Designing an antibody Fv against a cupin domain protein

Our story began with an arginine. It sat on a loop of the target, a cupin domain-containing protein from Betaproteobacteria, within reach of both the antibody's heavy chain (HC) and its light chain (LC).

The target sequence was: MGGPDYSPVFGGCVEGDRMMVAVMRAPAGKFADLHSHPNEQWIYILEGRLEFHIEDQVQILGPGAVIYIPAEKLHKAGALPDSDCVFFTCKDAASGLHGTKHPE

The starting Fv was: VH: EVQLQQSGAELVRPGALVKLSCKASGFTFTGYSFHWVKQRPEQGLEWIGRINPLIGLTIYDPKFQGKASITADTSSNTAYLQLSSLTSEDTAVYYCARHELGSAYGALDYWGQGTSVTVSS VL: DIQMTQSPASLSVSVGETVTITCRASENIYNILAWYQQKQGKSPQLLVYAASNLADGVPSRFSGSGSGTQYSLKINSLQSEDFGNYYCQHDFSGKRITFGGGTKLEIK

Backbone model:
């Protein structure tokens, strides 16, 4: 399942009654644009390294990291150039699957 | 105090199976992945594989697929390495070591004392 | 697979000298490189992570440097307790850890 025009991330998604979950792949060296969405989002990194930006903070995280993205918070992320980043993610299903791109 | 206490030396016959243990204390077990490293006599270090005990995910060097089985028991804070179909090539010291989960640039920051396995023909 | 070539394989030096050990990767490893010291009969101990960060408790006479495919461990003013084996290590995406072949540091 591919992402909107602000994100090169792709993968498979499963929706339940109240939750959606997905295993996603961020291509090496590719960044999603700054965006937000109404869902809270949790990310768990399985493989690779992710450069993650939220508010004024930047972190580079590896396998086993848990990332929490509060509802409506602007964020962007990308895989470091050395490899793809594979991660598990979940969001609530009621708020839709895609965020809103923020003009930087 | 952080400790990784490994099980005692093993003397085994070819074709046998051995299970080595690595008991963790002094830190949150599920905050780390546990790695096994082989060192043959007077040789360098070879990575065998790792386990993330929080989710049970294991990854092996392809060279050890079918030879090694890594498990963990979160109730006893212990990681295990099982070696099967032993040959003289398996005679080595086996180390466990930890790596902080989530760290992008972390390393194997604590190592157990090693367990000697001798496979006698 | 990324290959790690460590040199020299052995080095004979005197206390007080400065030593440089190198590790070359077959491709860019983006500073994801660690150095370990293993004294005879002991387990390895972490010296440097992320190419240049000293681990806790490591004396300041040790330093790591490098980028891209070329990395070095430097030991200034070598002490008697520094003799042993040294290994570089790369962690490929959490999927594979590769060690260099090692460098044996001996008393001259």
């Amino acid at each position: 399942m591919g992402g909107p025009d602000y994100s090169p991330v792709f993968g498979g998604c499963v929706e339940g009654d109240r939750m959606m979950v997905a295993v996603m792949r961020a291509p090496a060296g590719k960044f999603a644009d700054l965006h937000s969405h109404p869902n809270e989002q949790w990310i768990y990194i399985l493989e690779g390294r992710l450069e993650f930006h939220i508010e004024d903070q930047v972190q580079i995280l590896g396998p086993g990291a848990v990332i929490y993205i509060p509802a409506e918070k602007l964020h962007k992320a990308g895989a470091l150039p050395d490899s793809d980043c594979v991660f598990f993610t979940c969001k609530d299903a009621a708020s839709g699957l895609h965020g809103t791109k923020h003009p930087e | 105090e952080v400790q990784l206490q490994q099980s005692g030396a093993e003397l085994v016959r070819p074709g046998a199976l051995v299970k080595l243990s690595c008991k963790a204390s002094g830190f949150t077990f599920t905050g780390y992945s546990f790695h096994w490293v082989k060192q043959r006599p007077e040789q360098g270090l070879e990575w065998i594989g790792r386990i993330n005990p929080l989710i049970g995910l294991t990854i092996y060097d392809p060279k050890f697929q079918g030879k090694a089985s890594i498990t963990a028991d979160t109730s006893s804070n212990t990681a295990y390495l099982q070696l099967s179909s032993l040959t003289s090539e398996d005679t080595a010291v086996y180390y466990c070591a930890r790596h902080e989960l989530g760290s992008a640039y972390g390393a194997l920051d604590y190592w157990g004392q090693g367990t000697s396995v001798t496979v006698s023909s | 697979d990324i290959q790690m070539t460590q040199s020299p394989a052995s080095l004979s030096v005197s206390v007080g000298e400065t030593v440089t050990i190198t590790c070359r990767a077959s491709e860019n490893i983006y500073n994801i490189l660690a150095w370990y010291q293993q004294k005879q009969g002991k387990s390895p101990q972490l010296l440097v992570y992320a190419a240049s960060n000293l681990a806790d408790g490591v004396p300041s006479r040790f330093s790591g440097s490098g980028s891209g495919t070329q990395y070095s461990l430097k030991i200034n003013s070598l002490q008697s307790e520094d003799f042993g084996n040294y290994y570089c290590q790369h962690d490929f995406s959490g999927k594979r850890i590769t060690f260099g072949g090692g460098t044996k540091l001996e008393i001259k």

Every structure and binding verdict here was predicted by computer, and none was measured. Numbering runs sequentially along each chain, and residues without HC or LC belong to the target.

That arginine, Arg49, met HC Ala104, LC Ile32 and LC Asp91. Elsewhere, CDR-H2 faced Tyr44, CDR-H3 lay along the strand from Ile60 to Gly64, and CDR-L3 reached Glu47. Each variant was built on the best design so far, which I'll call the template.

Variant 1. We started in CDR-L1 with LC I32W, where the isoleucine rested against Arg49. Swapping in tryptophan left the Fv a stronger predicted binder. The ring kept Arg49 and also reached Leu80 and Asp82, although HC Tyr105 lost its contact with Ile60. A broad aromatic face probably covered this patch more fully. This became the template.

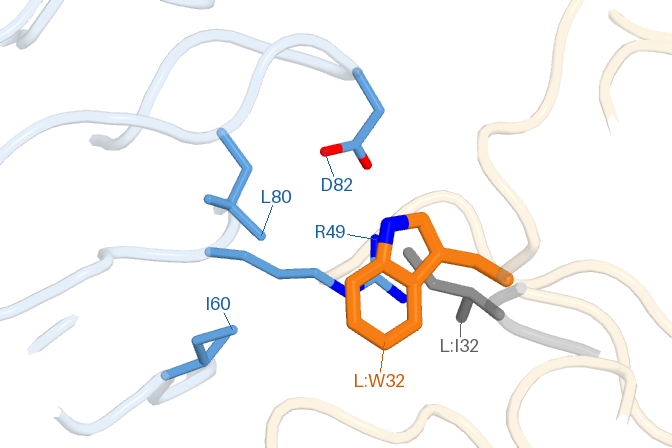
LC I32W is shown with Arg49, Ile60, Leu80 and Asp82, with the old side chain gray, the new one orange and target residues blue. The close-ups each come from a single predicted structure, whose polar contacts are dashed; a bond that most other predictions lack is treated as absent in the text.

Variant 2. Next came HC G102R with LC W32F. The glycine, in CDR-H3, hydrogen-bonded backbone to backbone with Gly62 and Pro63, while the tryptophan covered Arg49, Leu80 and Asp82. If I had to sum up the prediction, it'd be far worse. No reliable bound arrangement emerged. I suspect arginine lacked room where the backbones met, though the smaller ring may also have hurt.

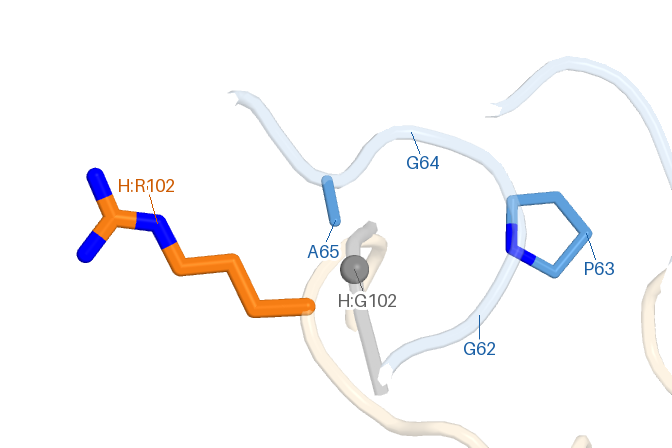
HC G102R is overlaid on the template's pose beside Gly62, Pro63, Gly64 and Ala65.

Variant 3. HC L101I changed a CDR-H3 leucine lying against Gly64, and LC G94R changed a CDR-L3 glycine that grazed Glu47 and Pro63. With these, the Fv was predicted to hold the target far less firmly, and its placement became uncertain. Either branching near the backbone or new bulk in place of glycine could have disturbed a loop.

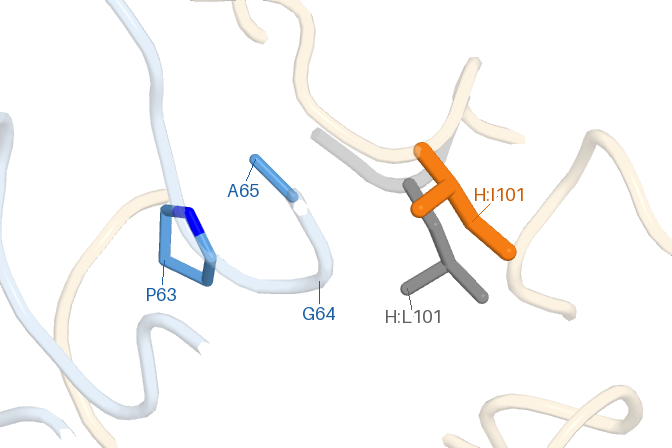
HC L101I appears with Pro63, Gly64 and Ala65.

Variant 4. This combined HC L54I, HC I55F and HC S103E. In CDR-H2, the leucine brushed Tyr44 and the isoleucine leaned on it; in CDR-H3, the serine skimmed Gly62 and Pro63. The set was likely a setback for predicted binding. Both new CDR-H2 residues met Tyr44 much as before, the glutamate brushed only Gly62, and LC Asp91 lost a salt bridge to Arg49. That loss may have mattered, but I couldn't trace it to one substitution.

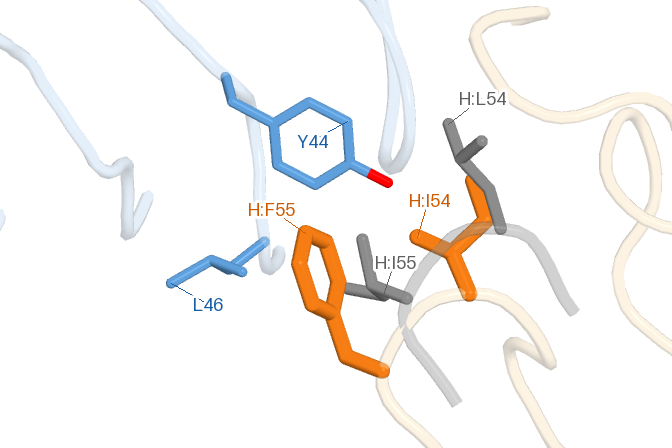
HC I55F and HC L54I appear with Tyr44 and Leu46.

Variant 5. HC G102M replaced the glycine bonded to Gly62 and Pro63, and LC Y30N replaced a CDR-L1 tyrosine lying over Pro81 and Asp82. Swapping in this pair left a much weaker predicted binder, with no dependable model of the complex. Methionine may have crowded the strand, and asparagine offered less surface than the ring.

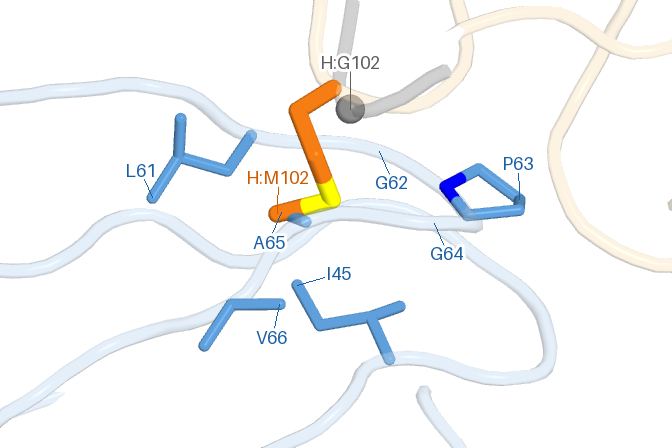
HC G102M is overlaid on the template's pose near Ile45 and Leu61 through Val66.

Variant 6. LC K95N stood alone. This CDR-L3 lysine lay against Glu47, and had formed a salt bridge with it in the starting design. In a word, the prediction was worse, and by a wide margin. The Fv could no longer be placed with confidence. Asparagine is short and neutral, so I inferred that this acidic spot favored reach, positive charge or both.

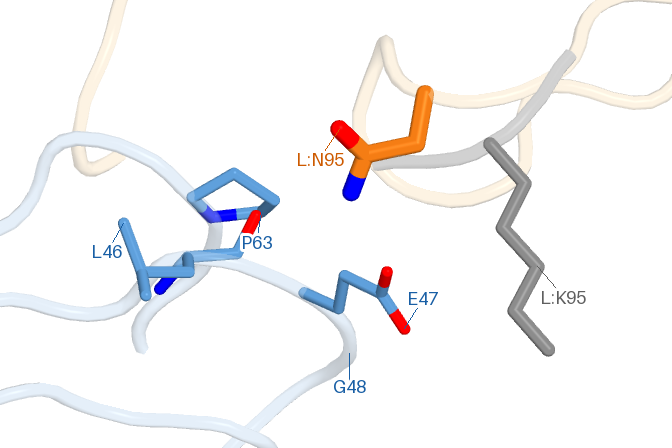
LC K95N is overlaid on the template's pose beside Leu46, Glu47, Gly48 and Pro63.

Variant 7. Here HC I55L, HC L101K and LC Y30R came together. The old residues touched Tyr44, Gly64 and the Pro81–Asp82 pair, respectively. With these substitutions, the modelled Fv held the target much less firmly and found no convincing position. Long, charged side chains may have suited these packing sites poorly, although their effects couldn't be separated.

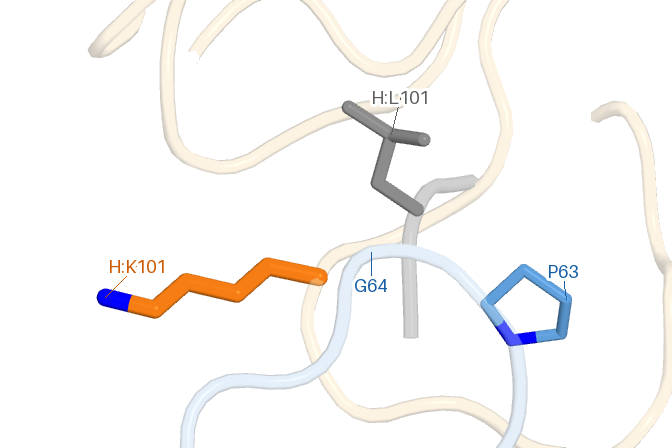
HC L101K appears with Pro63 and Gly64.

Variant 8. LC S93G and LC K95R both fell in CDR-L3. The serine hydrogen-bonded to the Gly48 backbone and nestled against Gly48 and Arg49; the lysine lay against Glu47. The pair was likely an improvement in predicted binding. Glycine kept the backbone bond to Gly48. Arginine formed a salt bridge with Glu47 and hydrogen bonds to Ser83 and the Asp84 backbone, despite the like charge of Arg25 nearby. LC Trp32 also picked up Ile60. Arginine's branched tip can serve several partners, a plausible explanation, though glycine may have contributed. Both substitutions joined the template.

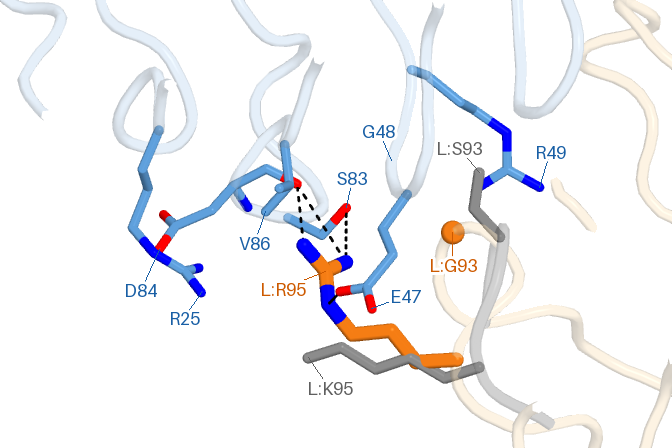
LC S93G and LC K95R appear with Arg25, Glu47, Gly48, Arg49, Ser83 and Asp84.

Variant 9. HC I55R replaced the isoleucine against Tyr44, while LC R95F replaced the arginine linking Glu47, Ser83 and Asp84. Swapping these in left a far weaker binder in the prediction, without a trustworthy bound structure. Phenylalanine's side chain can supply neither a salt bridge nor those hydrogen bonds, which probably hurt, and the new charge near Tyr44 may have too.

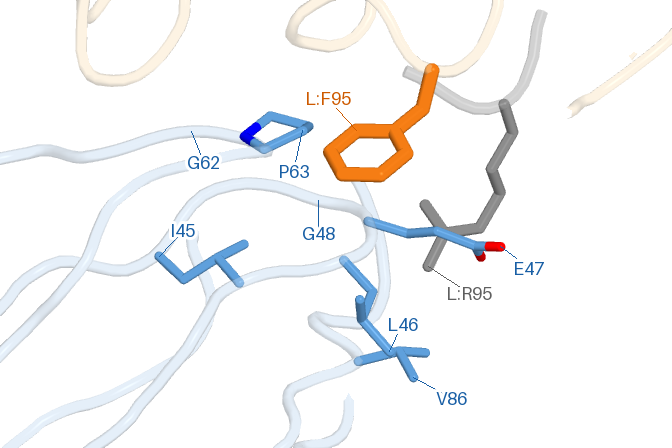
LC R95F is overlaid on the template's pose near Leu46, Glu47, Gly48 and Val86.

Variant 10. HC I59K changed a CDR-H2 residue that only grazed Glu47. It came with HC A104P, where the CDR-H3 alanine made a backbone hydrogen bond to Arg49 and sat against Arg49, Ile60 and Leu61. My word for the predicted result would be neutral. Lysine gained a salt bridge to Glu47, and proline kept alanine's contacts. Perhaps the bridge only repaid the cost of pulling the charges away from water. The template stayed as it was.

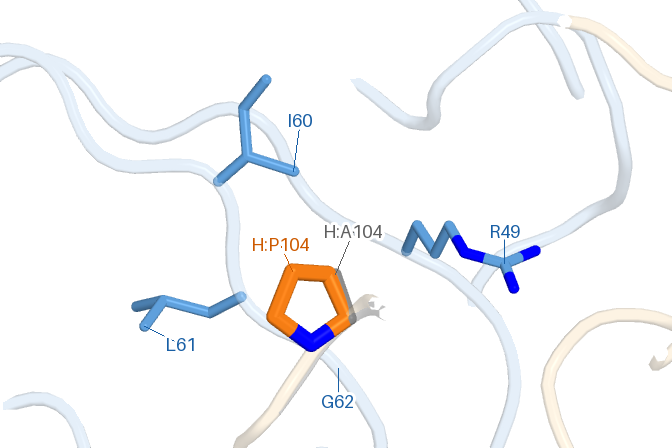
HC A104P appears with Arg49, Ile60, Leu61 and Gly62.

Variant 11. This brought HC I55Y, HC G106V and LC R95N. The isoleucine contacted Tyr44, the CDR-H3 glycine brushed Arg49, and the arginine bonded to Glu47, Ser83 and Asp84. With these, the Fv was expected to hold the target far less firmly. Its placement was unresolved, but the result echoed the earlier asparagine at LC 95. The bulkier HC residues could have added to the damage.

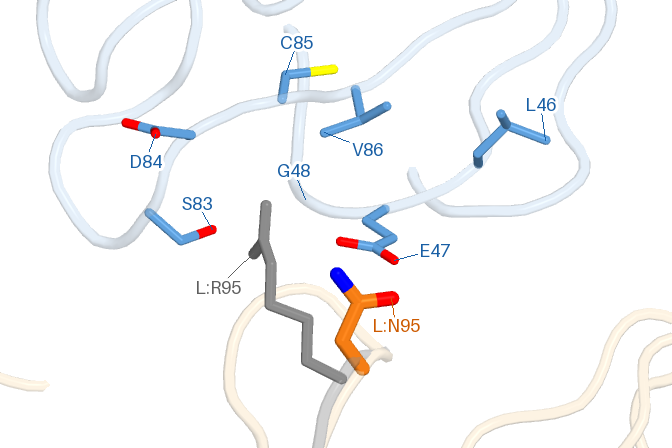
LC R95N is overlaid on the template's pose near Glu47, Gly48, Ser83 and Asp84.

Variant 12. HC A104P returned, now with HC H99I and LC F92K. The alanine touched Arg49, Ile60 and Leu61, the CDR-H3 histidine had no consistent target contact, and the CDR-L3 phenylalanine rested on Ser83. The computed verdict was a likely improvement. Proline again preserved the contacts, isoleucine found no steady partner, and lysine hydrogen-bonded to the Asp82 backbone. Meanwhile, LC Arg95 lost its bonds to Ser83 and Asp84, so the contacts didn't readily explain the gain. All three substitutions were carried forward.

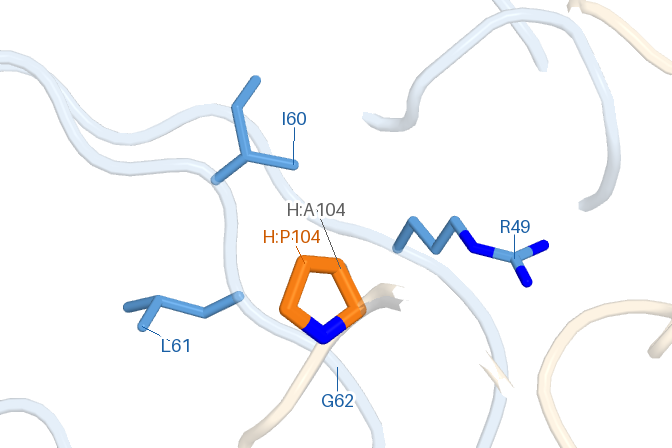
This variant's HC A104P is shown beside Arg49, Ile60, Leu61 and Gly62.

Variant 13. Then came HC N52E, HC I59K and HC L101N. The CDR-H2 asparagine hydrogen-bonded to Tyr44, the isoleucine skimmed Glu47, and the leucine lay on Gly64. Swapping in this trio left a stronger predicted binder. Glutamate both bonded to Tyr44 and pressed against it, lysine lay along Glu47 in a salt bridge, and the new asparagine kept the Gly64 contact. LC Arg95 regained Ser83 and Asp84. A closer fit around Tyr44 and Glu47 seemed a reasonable explanation, and the trio entered the template together.

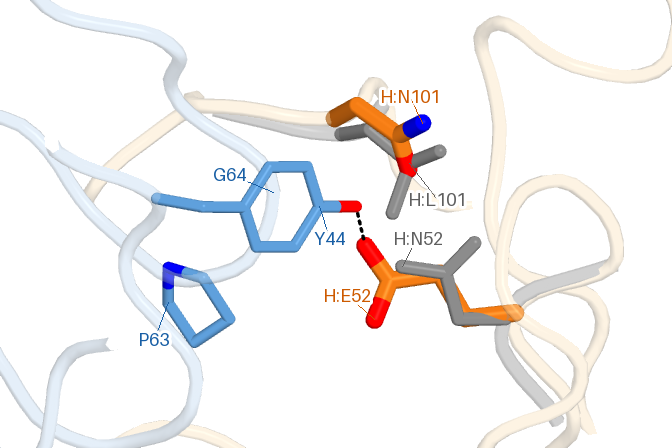
HC L101N and HC N52E appear with Tyr44, Pro63 and Gly64.

Variant 14. HC I55V trimmed a carbon from the isoleucine beside Tyr44. If I had to give the prediction one word, it'd be neutral. Valine still rested against the ring, suggesting that the extra carbon contributed little. The template kept isoleucine.

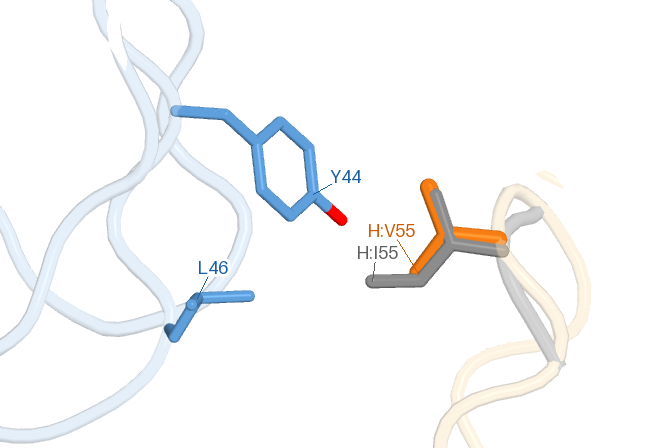
HC I55V appears with Tyr44 and Leu46.

Variant 15. LC W32G was paired with LC R95S. The tryptophan spanned Arg49, Ile60, Leu80 and Asp82, and the arginine engaged Glu47, Ser83 and Asp84. With this pair, the modelled Fv held the target far less firmly. Glycine made no lasting contact, serine scarcely reached Glu47, and HC Pro104 lost its packing against Arg49 and Leu61. The large LC side chains may therefore have helped seat CDR-H3 as well.

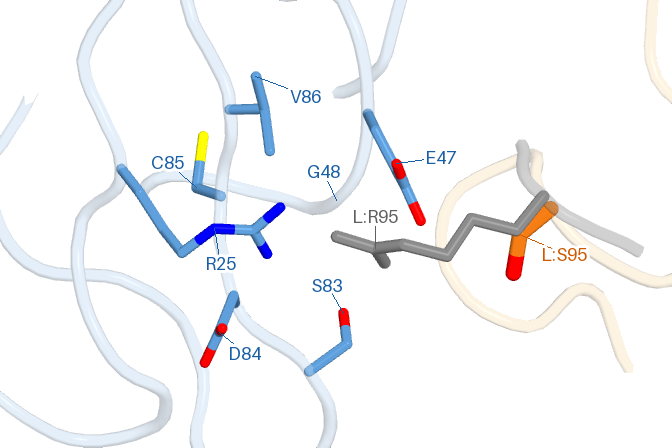
LC R95S appears with Arg25, Glu47, Gly48 and Ser83 through Val86.

Variant 16. This combined HC I55Y, HC P104M and LC Y30I. The isoleucine met Tyr44, the proline fitted against Arg49, Ile60 and Leu61, and the tyrosine covered Pro81 and Asp82. By the prediction, it was likely a major setback, and no credible complex emerged. Methionine may have been too long for a place that accepted alanine and proline, but either companion could have been responsible.

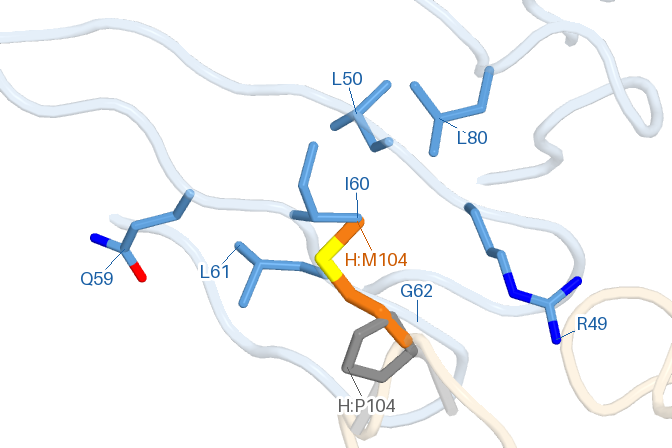
HC P104M is overlaid on the template's pose near Arg49, Ile60, Leu61 and Leu80.

Variant 17. HC G102F, by itself, replaced the glycine whose backbone paired with Gly62 and Pro63. Swapping in phenylalanine left a far weaker predicted binder that couldn't be reliably positioned. Here the substitution was isolated, and it agreed with the arginine and methionine variants: this close backbone approach probably left no room for a large side chain.

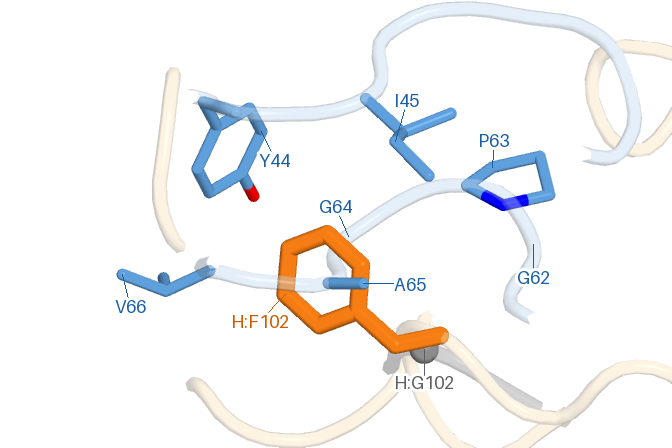
HC G102F is overlaid on the template's pose near Tyr44, Ile45 and Gly62 through Val66.

The best design overall was variant 13, with a confidently modelled interface and far better predicted binding than the start. It carried HC N52E, I59K, H99I, L101N and A104P, together with LC I32W, F92K, S93G and K95R.

Its sequence was: VH: EVQLQQSGAELVRPGALVKLSCKASGFTFTGYSFHWVKQRPEQGLEWIGRIEPLIGLTKYDPKFQGKASITADTSSNTAYLQLSSLTSEDTAVYYCARIENGSPYGALDYWGQGTSVTVSS VL: DIQMTQSPASLSVSVGETVTITCRASENIYNWLAWYQQKQGKSPQLLVYAASNLADGVPSRFSGSGSGTQYSLKINSLQSEDFGNYYCQHDKGGRRITFGGGTKLEIK

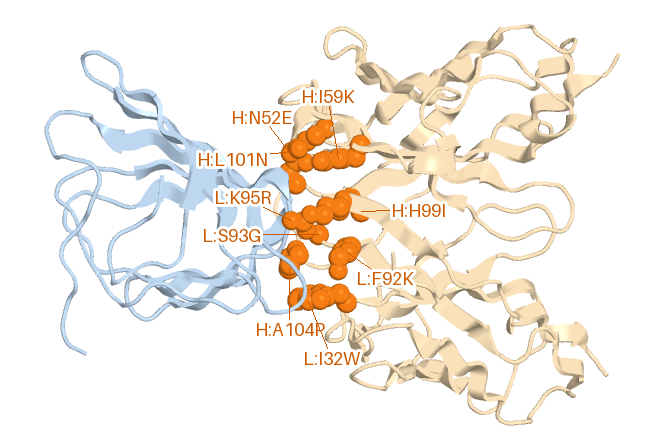
The whole final complex shows the target in pale blue and the Fv in pale orange, with side chains that differ from the start as orange spheres.

So what did this target want from a binder? Around Arg49, the predictions favored a broad tryptophan at LC 32, the only gain traced to a single substitution, and a compact alanine or proline at HC 104. At Glu47, they favored a long, positive side chain at LC 95, with arginine in the best design and HC Lys59 sharing that glutamate. Against Gly62 and Pro63, they favored glycine at HC 102. At Tyr44, isoleucine and valine served about equally at HC 55, beside a hydrogen-bonding residue at HC 52. LC Tyr30, LC Lys92, LC Gly93 and HC Asn101 also lined the interface, though their individual worth was never isolated.

The predictions argued most clearly against bulk at HC 102 and a neutral residue at LC 95. More tentatively, since these changes only came in combinations, they discouraged shrinking LC Trp32, removing the ring of LC Tyr30, or putting a long side chain at HC 104.